The starting design is an antibody Fv whose heavy chain (HC) and light chain (LC) sit against helices and neighbouring loops of the PTS galactosamine/N-acetylgalactosamine transporter subunit IIA from Anaerosalibacter massiliensis. All structures and binding effects here come from computation, not experiment.

Starting design: VH: EVQLVESGGGLVQPGGSLRLSCAASGFTISDYAMHWVRQAPGKGLEWVASIDIGYGDTYYADSVKGRFTISADTSKNTAYLQMNSLRAEDTAVYYCARSPPSKILPSYFAYWGQGTLVTVSS VL: DIQMTQSPSSLSASVGDRVTITCRASQSITFFLAWYQQKPGKAPKLLIYSADNLESGVPSRFSGSRSGTDFTLTISSLQPEDFATYYCQQYSRGIFTFGQGTKVEIK

Target: MIKLIGIIIVGHGEFAKGLISSVDVIAGEQKYLQGVEFRLDHSTEDLENNIKKKIETMKECSGLLFLTDIVGGTPFKTCVLLSQDIKNSKVLSGVNLSILLEAIMQKNTKDIEALKENIIKIGKEGIVSFDLKEMK

Here is the predicted structure of the unmutated complex.
Amino acid sequence: MIKLIGIIIVGHGEFAKGLISSVDVIAGEQKYLQGVEFRLDHSTEDLENNIKKKIETMKECSGLLFLTDIVGGTPFKTCVLLSQDIKNSKVLSGVNLSILLEAIMQKNTKDIEALKENIIKIGKEGIVSFDLKEMK
Amino acid sequence: EVQLVESGGGLVQPGGSLRLSCAASGFTISDYAMHWVRQAPGKGLEWVASIDIGYGDTYYADSVKGRFTISADTSKNTAYLQMNSLRAEDTAVYYCARSPPSKILPSYFAYWGQGTLVTVSS
Amino acid sequence: DIQMTQSPSSLSASVGDRVTITCRASQSITFFLAWYQQKPGKAPKLLIYSADNLESGVPSRFSGSRSGTDFTLTISSLQPEDFATYYCQQYSRGIFTFGQGTKVEIK
């Protein structure tokens, strides 16, 4: 029914809250954007159950995009496991604000593979270094 | 009201064929996954086949792969199970079932028909 | 292939008893597990989905829980209409596997 990719951010501590807070300031409150926190007192099963609750709010989406903090971490591995059972889903790690903002701007699509490829590109391009002494 | 009505069961000889129908009402099958589940007399439940009509994907239990084909006709709001090369162990009540209304989440069997009996005996 | 081992195969209980039925998955299915009730001559009826979500219209005496790959259906106070056979079912990875069933009988 809905031609919109749902976005779930999963990371250690307040990674997800911090990114969503930045989106709220820059672009306002977004539908089908949810965060899940992995805290020191959580087991892997606690994390799975907390992600389950957010997945349940997105049943009518055209797909799911999982955005995670660090490759190989528990949030990343858990999302990879769950994605096996979710049609039209992708999992990213190393997510920054540029990736998230671009995903929000392009989430009205059914083509999650193209969305994934584009937001990775934008996220990498947004990581720059600038030094006035090296200007030409 | 959601209803699923199976038909097409009966007595057939080993090696024979039957086609089961599952007529759906109260919903549009193209929005759902449809399933066949069987139960041999006095035995437990065994999943047979599934079709995700929106994506066109079909799935089969190993015990029926190559012999059974699940399909759907959305204009008739009906799912089908074509059963070929039938064996005595295919004797069962065959139930039709429907998924919950999600296109991306995996299916469980939210609604069930009343079943149709298939007997494979010489 | 994911196998579901359900226990016990049968039990006898009295009205008012607390009844516990377990299923173990042979590998991780996370929370993709459902429970069904079947009375003789009738189609199965969904009770629980996603391990612990109660289906609409199912009495609150039914509950589900999970610990790793071990799943439990609990009936807190057995009623006369609860004498039936119960099945767990995994629905992970596009194929479906039922447990062998548990028959709950009047003691």

Numbering runs sequentially along each chain, and residues without HC or LC belong to the target. HC CDR-H2 surrounds Lys87, while CDR-H3 lies against Ile55, Lys59, Gly63, Leu64 and Ile86. The LC covers the helical stretch from Glu45 to Glu56, along with Leu82 and Asp85.

## Mutant 1

HC Tyr59 hydrogen-bonds to Lys87, HC Lys103 grazes Met1, Lys59 and Lys87, and LC Phe31 packs against Lys52 and Leu82. What happens with lysine, tryptophan and aspartate in their respective places?

Result: The mutant scores far below the starting design, with no reliable pose. Lysine may repel Lys87 and aspartate may suit Leu82 poorly, but the effects cannot be separated.

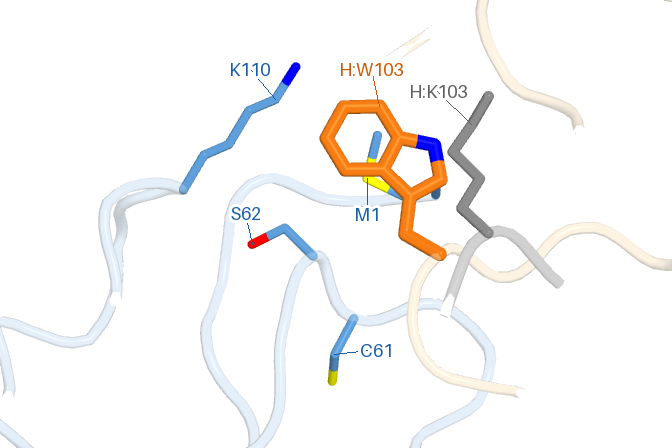
Tryptophan in place of HC Lys103 near Met1, Cys61, Ser62 and Lys110, with the old side chain gray, the new one orange and target residues blue. The close-ups each come from a single predicted structure, whose polar contacts are dashed; a bond that most other predictions lack is treated as absent in the text.

## Mutant 2

LC Ser92 hydrogen-bonds to Asp85. How does histidine fare in its place?

Result: This single edit is predicted to be very harmful. No dependable pose emerges, perhaps because the site is fitted to serine's size and shape.

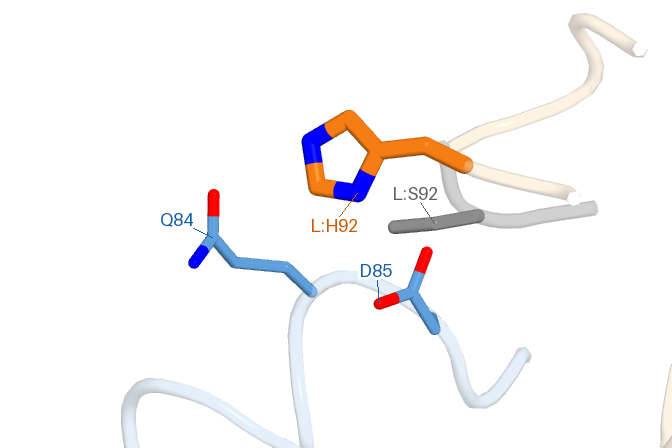
Histidine in place of LC Ser92, overlaid on the earlier pose near Gln84 and Asp85.

## Mutant 3

HC Ile104 packs against Gly63, Leu64, Ile86 and Lys87, and pairs backbones with Lys87. HC Leu105 touches Ile55 and Lys59, and the backbone of LC Arg93 bonds to Asp85. What do methionine, glutamine and asparagine do in their respective places?

Result: Together they are expected to hurt badly, and the pose becomes uncertain. The hydrophobic patch may need the original shapes of the two HC side chains.

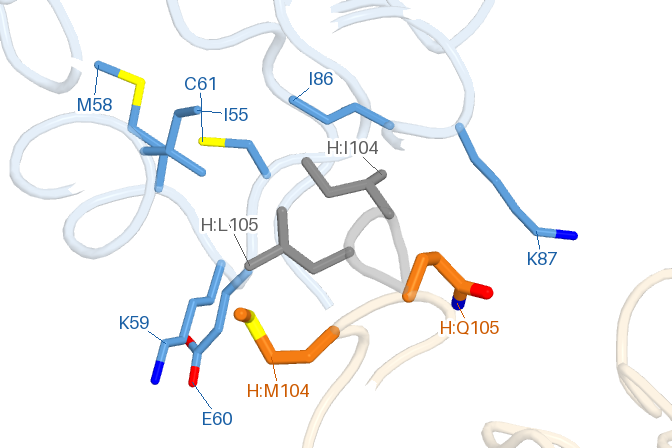
Methionine at HC 104 and glutamine at HC 105, overlaid on the earlier pose near Ile55, Lys59, Ile86 and Lys87.

## Mutant 4

Consider glutamate in place of HC Asp57, tryptophan in place of LC Phe31 and asparagine in place of LC Ser92. The originals form a salt bridge with Lys87, pack against Lys52 and Leu82, and bond to Asp85, respectively. What follows?

Result: The mutant scores far below the running best and lacks a trustworthy pose. Each edit keeps the general chemistry but adds size, suggesting that geometry matters too.

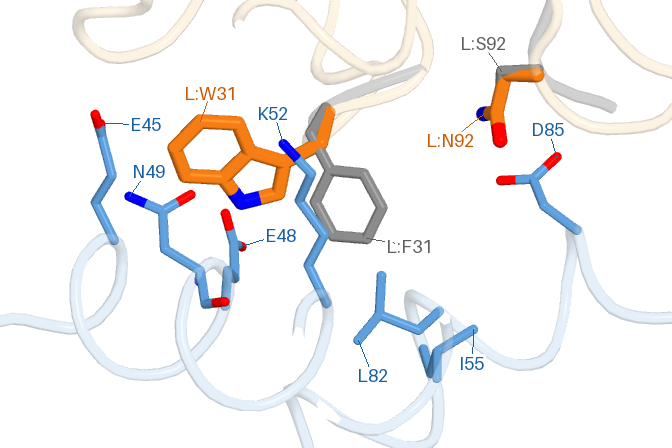
Tryptophan at LC 31 and asparagine at LC 92, overlaid on the earlier pose near Lys52, Leu82 and Asp85.

## Mutant 5

HC Asp57 and LC Asp52 form salt bridges with Lys87 and Lys52, respectively, and LC Ser92 bonds to Asp85. What about glycine in place of HC Asp57 and LC Ser92, with tryptophan in place of LC Asp52?

Result: The set is predicted to be very harmful, leaving no convincing pose. Removing three polar partners of charged target residues is a plausible cause.

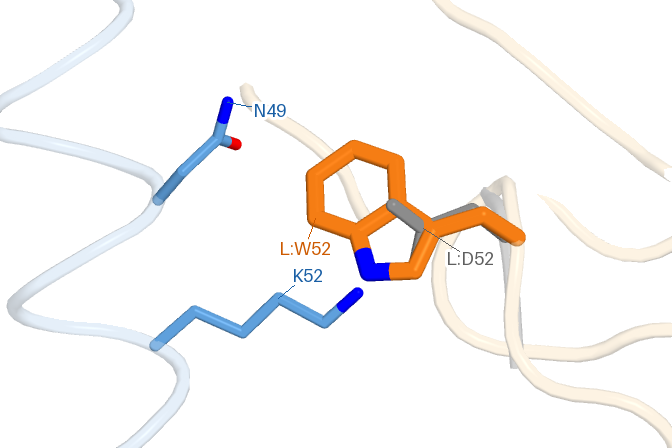
Tryptophan in place of LC Asp52, overlaid on the earlier pose near Asn49 and Lys52.

## Mutant 6

HC Tyr59 bonds to Lys87, HC Ser102 to the backbone of Lys59, and HC Ile104 both packs and bonds to the backbone of Lys87. How do methionine, aspartate and proline fare in their respective places?

Result: They are expected to hurt greatly, and no pose is well supported. Proline lacks a backbone NH and restricts loop shape, though the other edits could also be responsible.

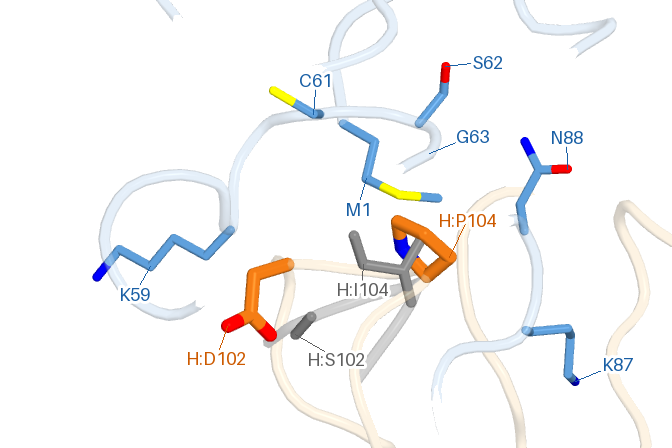
Proline at HC 104 and aspartate at HC 102, near Lys59, Ser62, Gly63 and Lys87.

## Mutant 7

LC Phe31 rests against Lys52 and Leu82. What is the effect of leucine in its place?

Result: Leucine alone scores far below the running best, with no reliable pose. Hydrophobicity seems insufficient; the site probably favors a flat ring of phenylalanine's size.

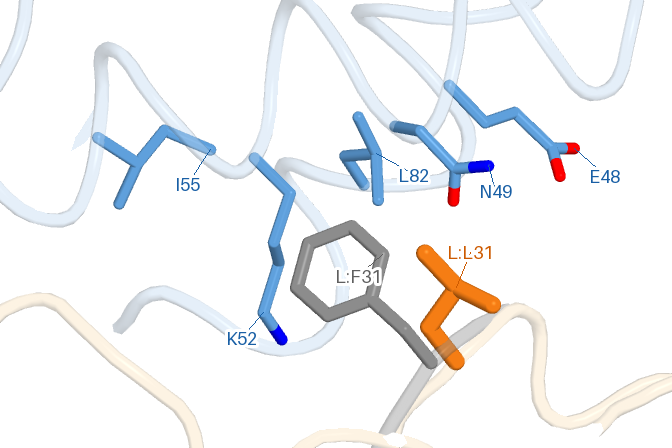
Leucine in place of LC Phe31, near Glu48, Lys52, Ile55 and Leu82.

## Mutant 8

HC Ile53 and LC Ala51 make no lasting target contact, while LC Arg93 bonds to Asp85 through its backbone. What happens with valine in place of the first two and serine in place of the third?

Result: The edits are predicted to be harmful. Serine keeps the backbone bond and neither valine engages the target, but HC Ile104 loses Ile86. A small shift in the loops may be responsible.

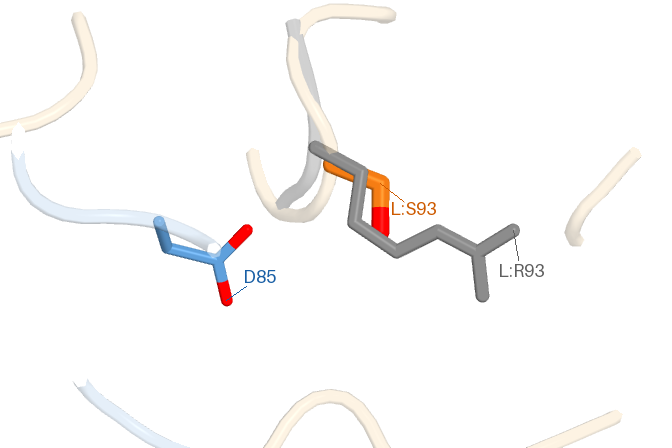
Serine in place of LC Arg93, beside Asp85.

## Mutant 9

HC Asp52 forms a salt bridge with Lys87, LC Tyr49 has no steady contact, and LC Ser92 bonds to Asp85. What do threonine, glycine and lysine do in their respective places?

Result: The mutant falls far below the running best, its pose unresolved. Lysine might have paired with Asp85, but a poor fit, the lost HC charge or the removed framework ring may outweigh that.

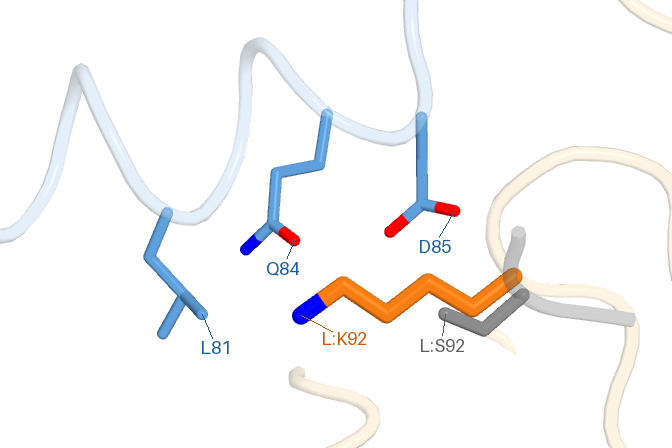
Lysine in place of LC Ser92, overlaid on the earlier pose near Leu81, Gln84 and Asp85.

## Mutant 10

HC Asp57 pairs with Lys87, HC Leu105 touches Ile55 and Lys59, and LC Phe31 touches Lys52 and Leu82. What about isoleucine, phenylalanine and leucine in their respective places?

Result: This combination is expected to hurt severely and gives no dependable pose. Leucine at LC 31 does as much alone, so little is learned about the HC edits.

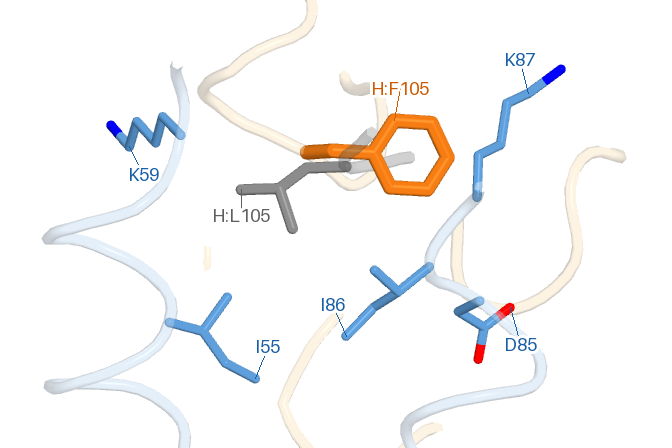
Phenylalanine in place of HC Leu105, overlaid on the earlier pose near Ile55, Lys59 and Ile86.

## Mutant 11

Take glutamate in place of HC Pro101, serine in place of LC Thr30 and phenylalanine in place of LC Tyr91. Only the threonine has steady contacts, packing against Glu48, Leu81 and Leu82. How does the mutant compare?

Result: It scores above the starting design and becomes the running best. LC Ser30 hydrogen-bonds to Glu48, LC Phe91 grazes Asp85, and HC Glu101 makes no steady contact. LC Phe32 gains Leu82 and Ile86, and HC Tyr55 trades packing against Lys87 for a bond to Asn88, while HC Ile104 loses Ile86. The LC may sit more snugly, though no single edit can be credited.

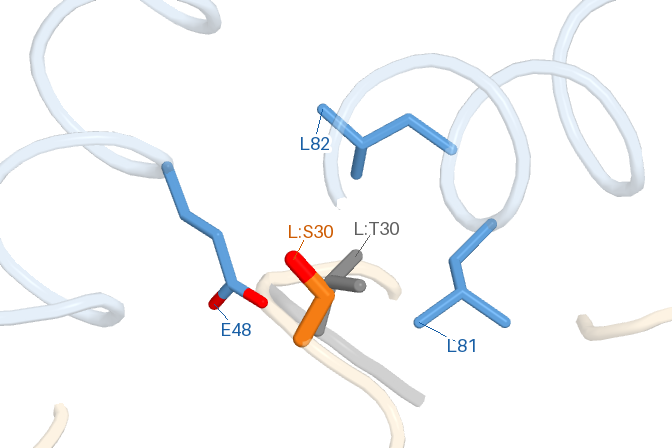
Serine in place of LC Thr30, near Glu48, Leu81 and Leu82.

## Mutant 12

HC Lys103 now touches Met1 and Ser62, and its backbone bonds to Asn88. HC Ile104 packs against Lys59, Gly63 and Leu64 and pairs backbones with Lys87, while LC Phe31 still meets Lys52 and Leu82. What follows from isoleucine in place of the first and leucine in place of the other two?

Result: The set is predicted to be very harmful, with no credible pose. Leucine at LC 31 could again account for this.

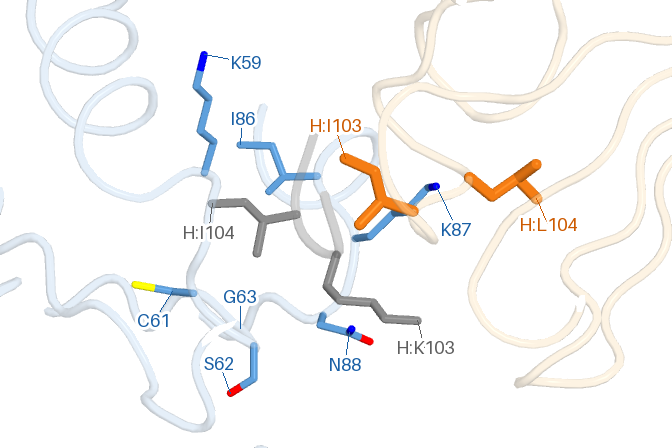
Isoleucine at HC 103 and leucine at HC 104, overlaid on the earlier pose near Lys59, Ser62, Gly63 and Lys87.

## Mutant 13

HC Ser107 hydrogen-bonds to Lys87 in the running best. How does asparagine fare in its place?

Result: The edit is expected to help and is carried forward. Asparagine keeps the bond and also packs against Lys87. HC Leu105 gains a backbone bond to Lys87 and HC Pro106 reaches Ile86, so the longer side chain probably helps seat the loop.

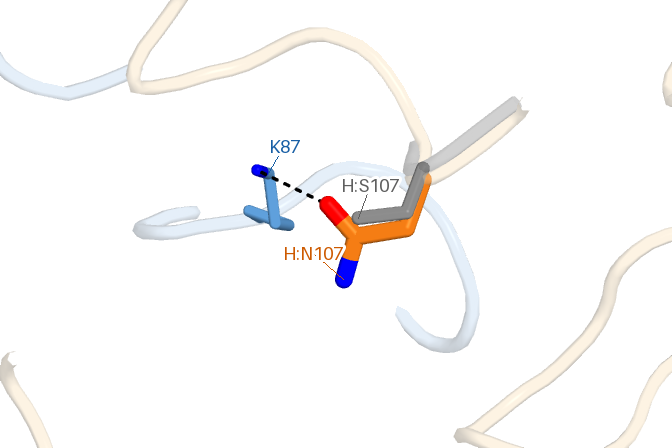
Asparagine in place of HC Ser107, beside Lys87.

## Mutant 14

Consider valine in place of HC Ile29, leucine in place of HC Ile53 and methionine in place of LC Phe96. None of the originals steadily touches the target. What changes?

Result: The mutant scores above the running best and replaces it. The new residues also lack steady contacts, but HC Asp52 and HC Asp57 regain salt bridges with Lys87, and HC Tyr55 packs against it again. HC Ser102 loses its bond to Lys59, and HC Lys103 loses Ser62 and Asn88. Internal repacking may have repositioned CDR-H2.

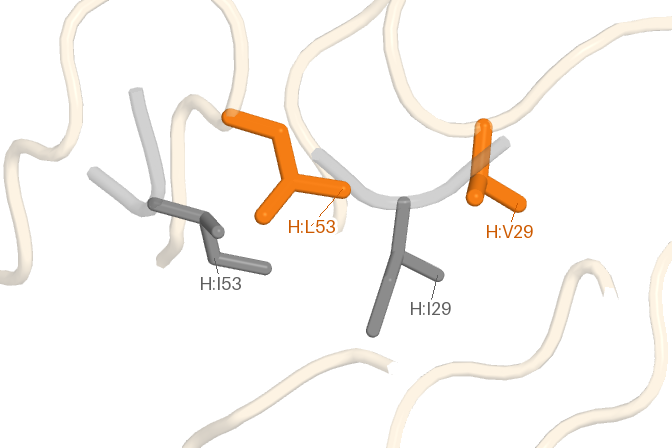
Valine at HC 29 and leucine at HC 53, with no target residue close enough to show.

## Mutant 15

HC Tyr59 now only grazes Lys87, LC Asn53 bonds to Lys52 and Glu56, and LC Phe91 brushes Asp85. What do tryptophan, glutamine and lysine do in their respective places?

Result: They are expected to hurt, and the running best stands. Glutamine merely packs against Glu56, tryptophan makes no steady contact, and lysine just brushes Gln84 and Asp85. CDR-H3 gains contacts with Lys59, but HC Ile104 and HC Leu105 lose Ile86, and HC Asp57 loses its salt bridge. The losses probably outweigh the gains.

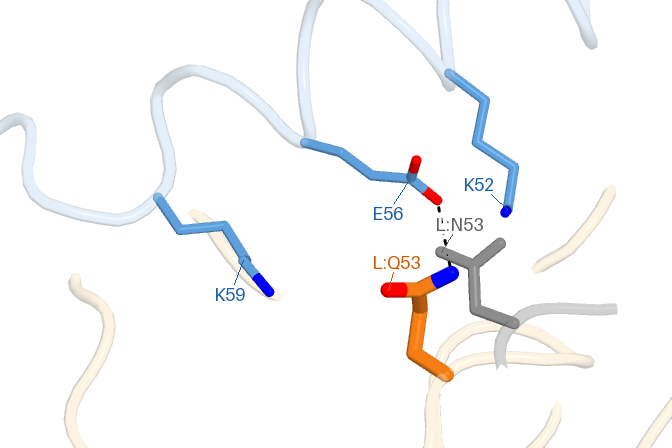
Glutamine in place of LC Asn53, near Lys52, Glu56 and Lys59.

## Mutant 16

HC Gly56, HC Pro100 and HC Tyr108 have no lasting target contacts. What happens with aspartate, glycine and arginine in their respective places?

Result: The edits are predicted to be helpful and are kept. Only HC Arg108 engages the target, forming a salt bridge with Glu56. HC Tyr55 gains Met1, HC Ile104 gains Ser62 and HC Leu105 gains Ile55. LC Phe32 loses Ile86, and the bonds from LC Asn53 to Glu56 and LC Ser92 to Asp85 disappear. The new charge pair is a plausible contributor, though it is not tested alone.

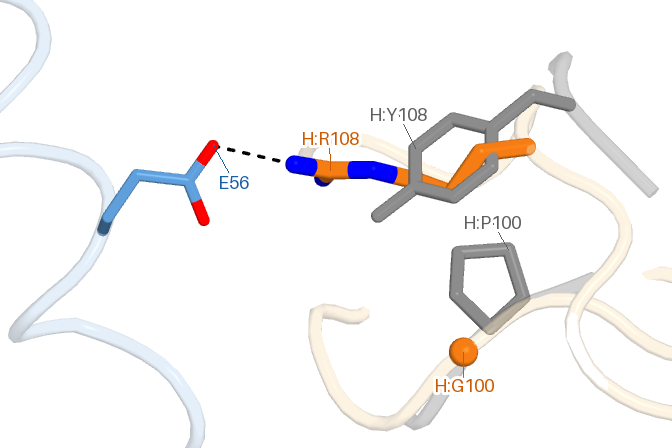
Arginine at HC 108 and glycine at HC 100, with Glu56.

## The overall best

Mutant 16, which also carries the edits of mutants 11, 13 and 14, scores far above the starting design and has a confidently predicted interface.

Final design: VH: EVQLVESGGGLVQPGGSLRLSCAASGFTVSDYAMHWVRQAPGKGLEWVASIDLGYDDTYYADSVKGRFTISADTSKNTAYLQMNSLRAEDTAVYYCARSGESKILPNRFAYWGQGTLVTVSS VL: DIQMTQSPSSLSASVGDRVTITCRASQSISFFLAWYQQKPGKAPKLLIYSADNLESGVPSRFSGSRSGTDFTLTISSLQPEDFATYYCQQFSRGIMTFGQGTKVEIK

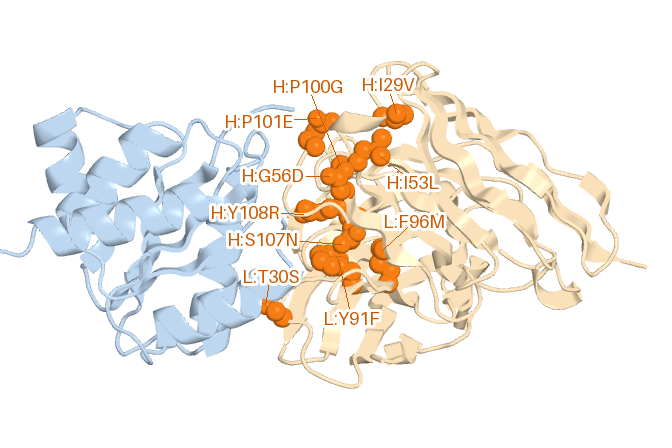
The final complex, with the target pale blue, the binder pale orange and side chains that differ from the start as orange spheres.

## What the target wants

The predictions favor complementary charges: aspartates at HC 52 and HC 57 for Lys87, aspartate at LC 52 for Lys52, and arginines at HC 108 for Glu56 and LC 66 for Glu48. Short polar side chains suit LC 30, beside Glu48, and LC 53, beside Lys52. Asparagine is preferred to serine at HC 107.

They also favor closely fitted packing, with HC Ile104 and HC Leu105 around Ile55, Leu64 and Ile86, the backbone bond to Lys87 intact, and phenylalanines at LC 31 and LC 32 against Leu82.

The clearest edits to avoid are leucine at LC 31 and histidine at LC 92, each predicted to be very harmful alone. Serine remains the safest choice at LC 92, even though its bond to Asp85 appears dispensable. Every mutant that replaces HC Ile104, HC Leu105 or a lysine-binding aspartate also scores far lower, although always alongside other edits. The computed gains come mostly from mutants that leave these residues in place and edit the positions around them.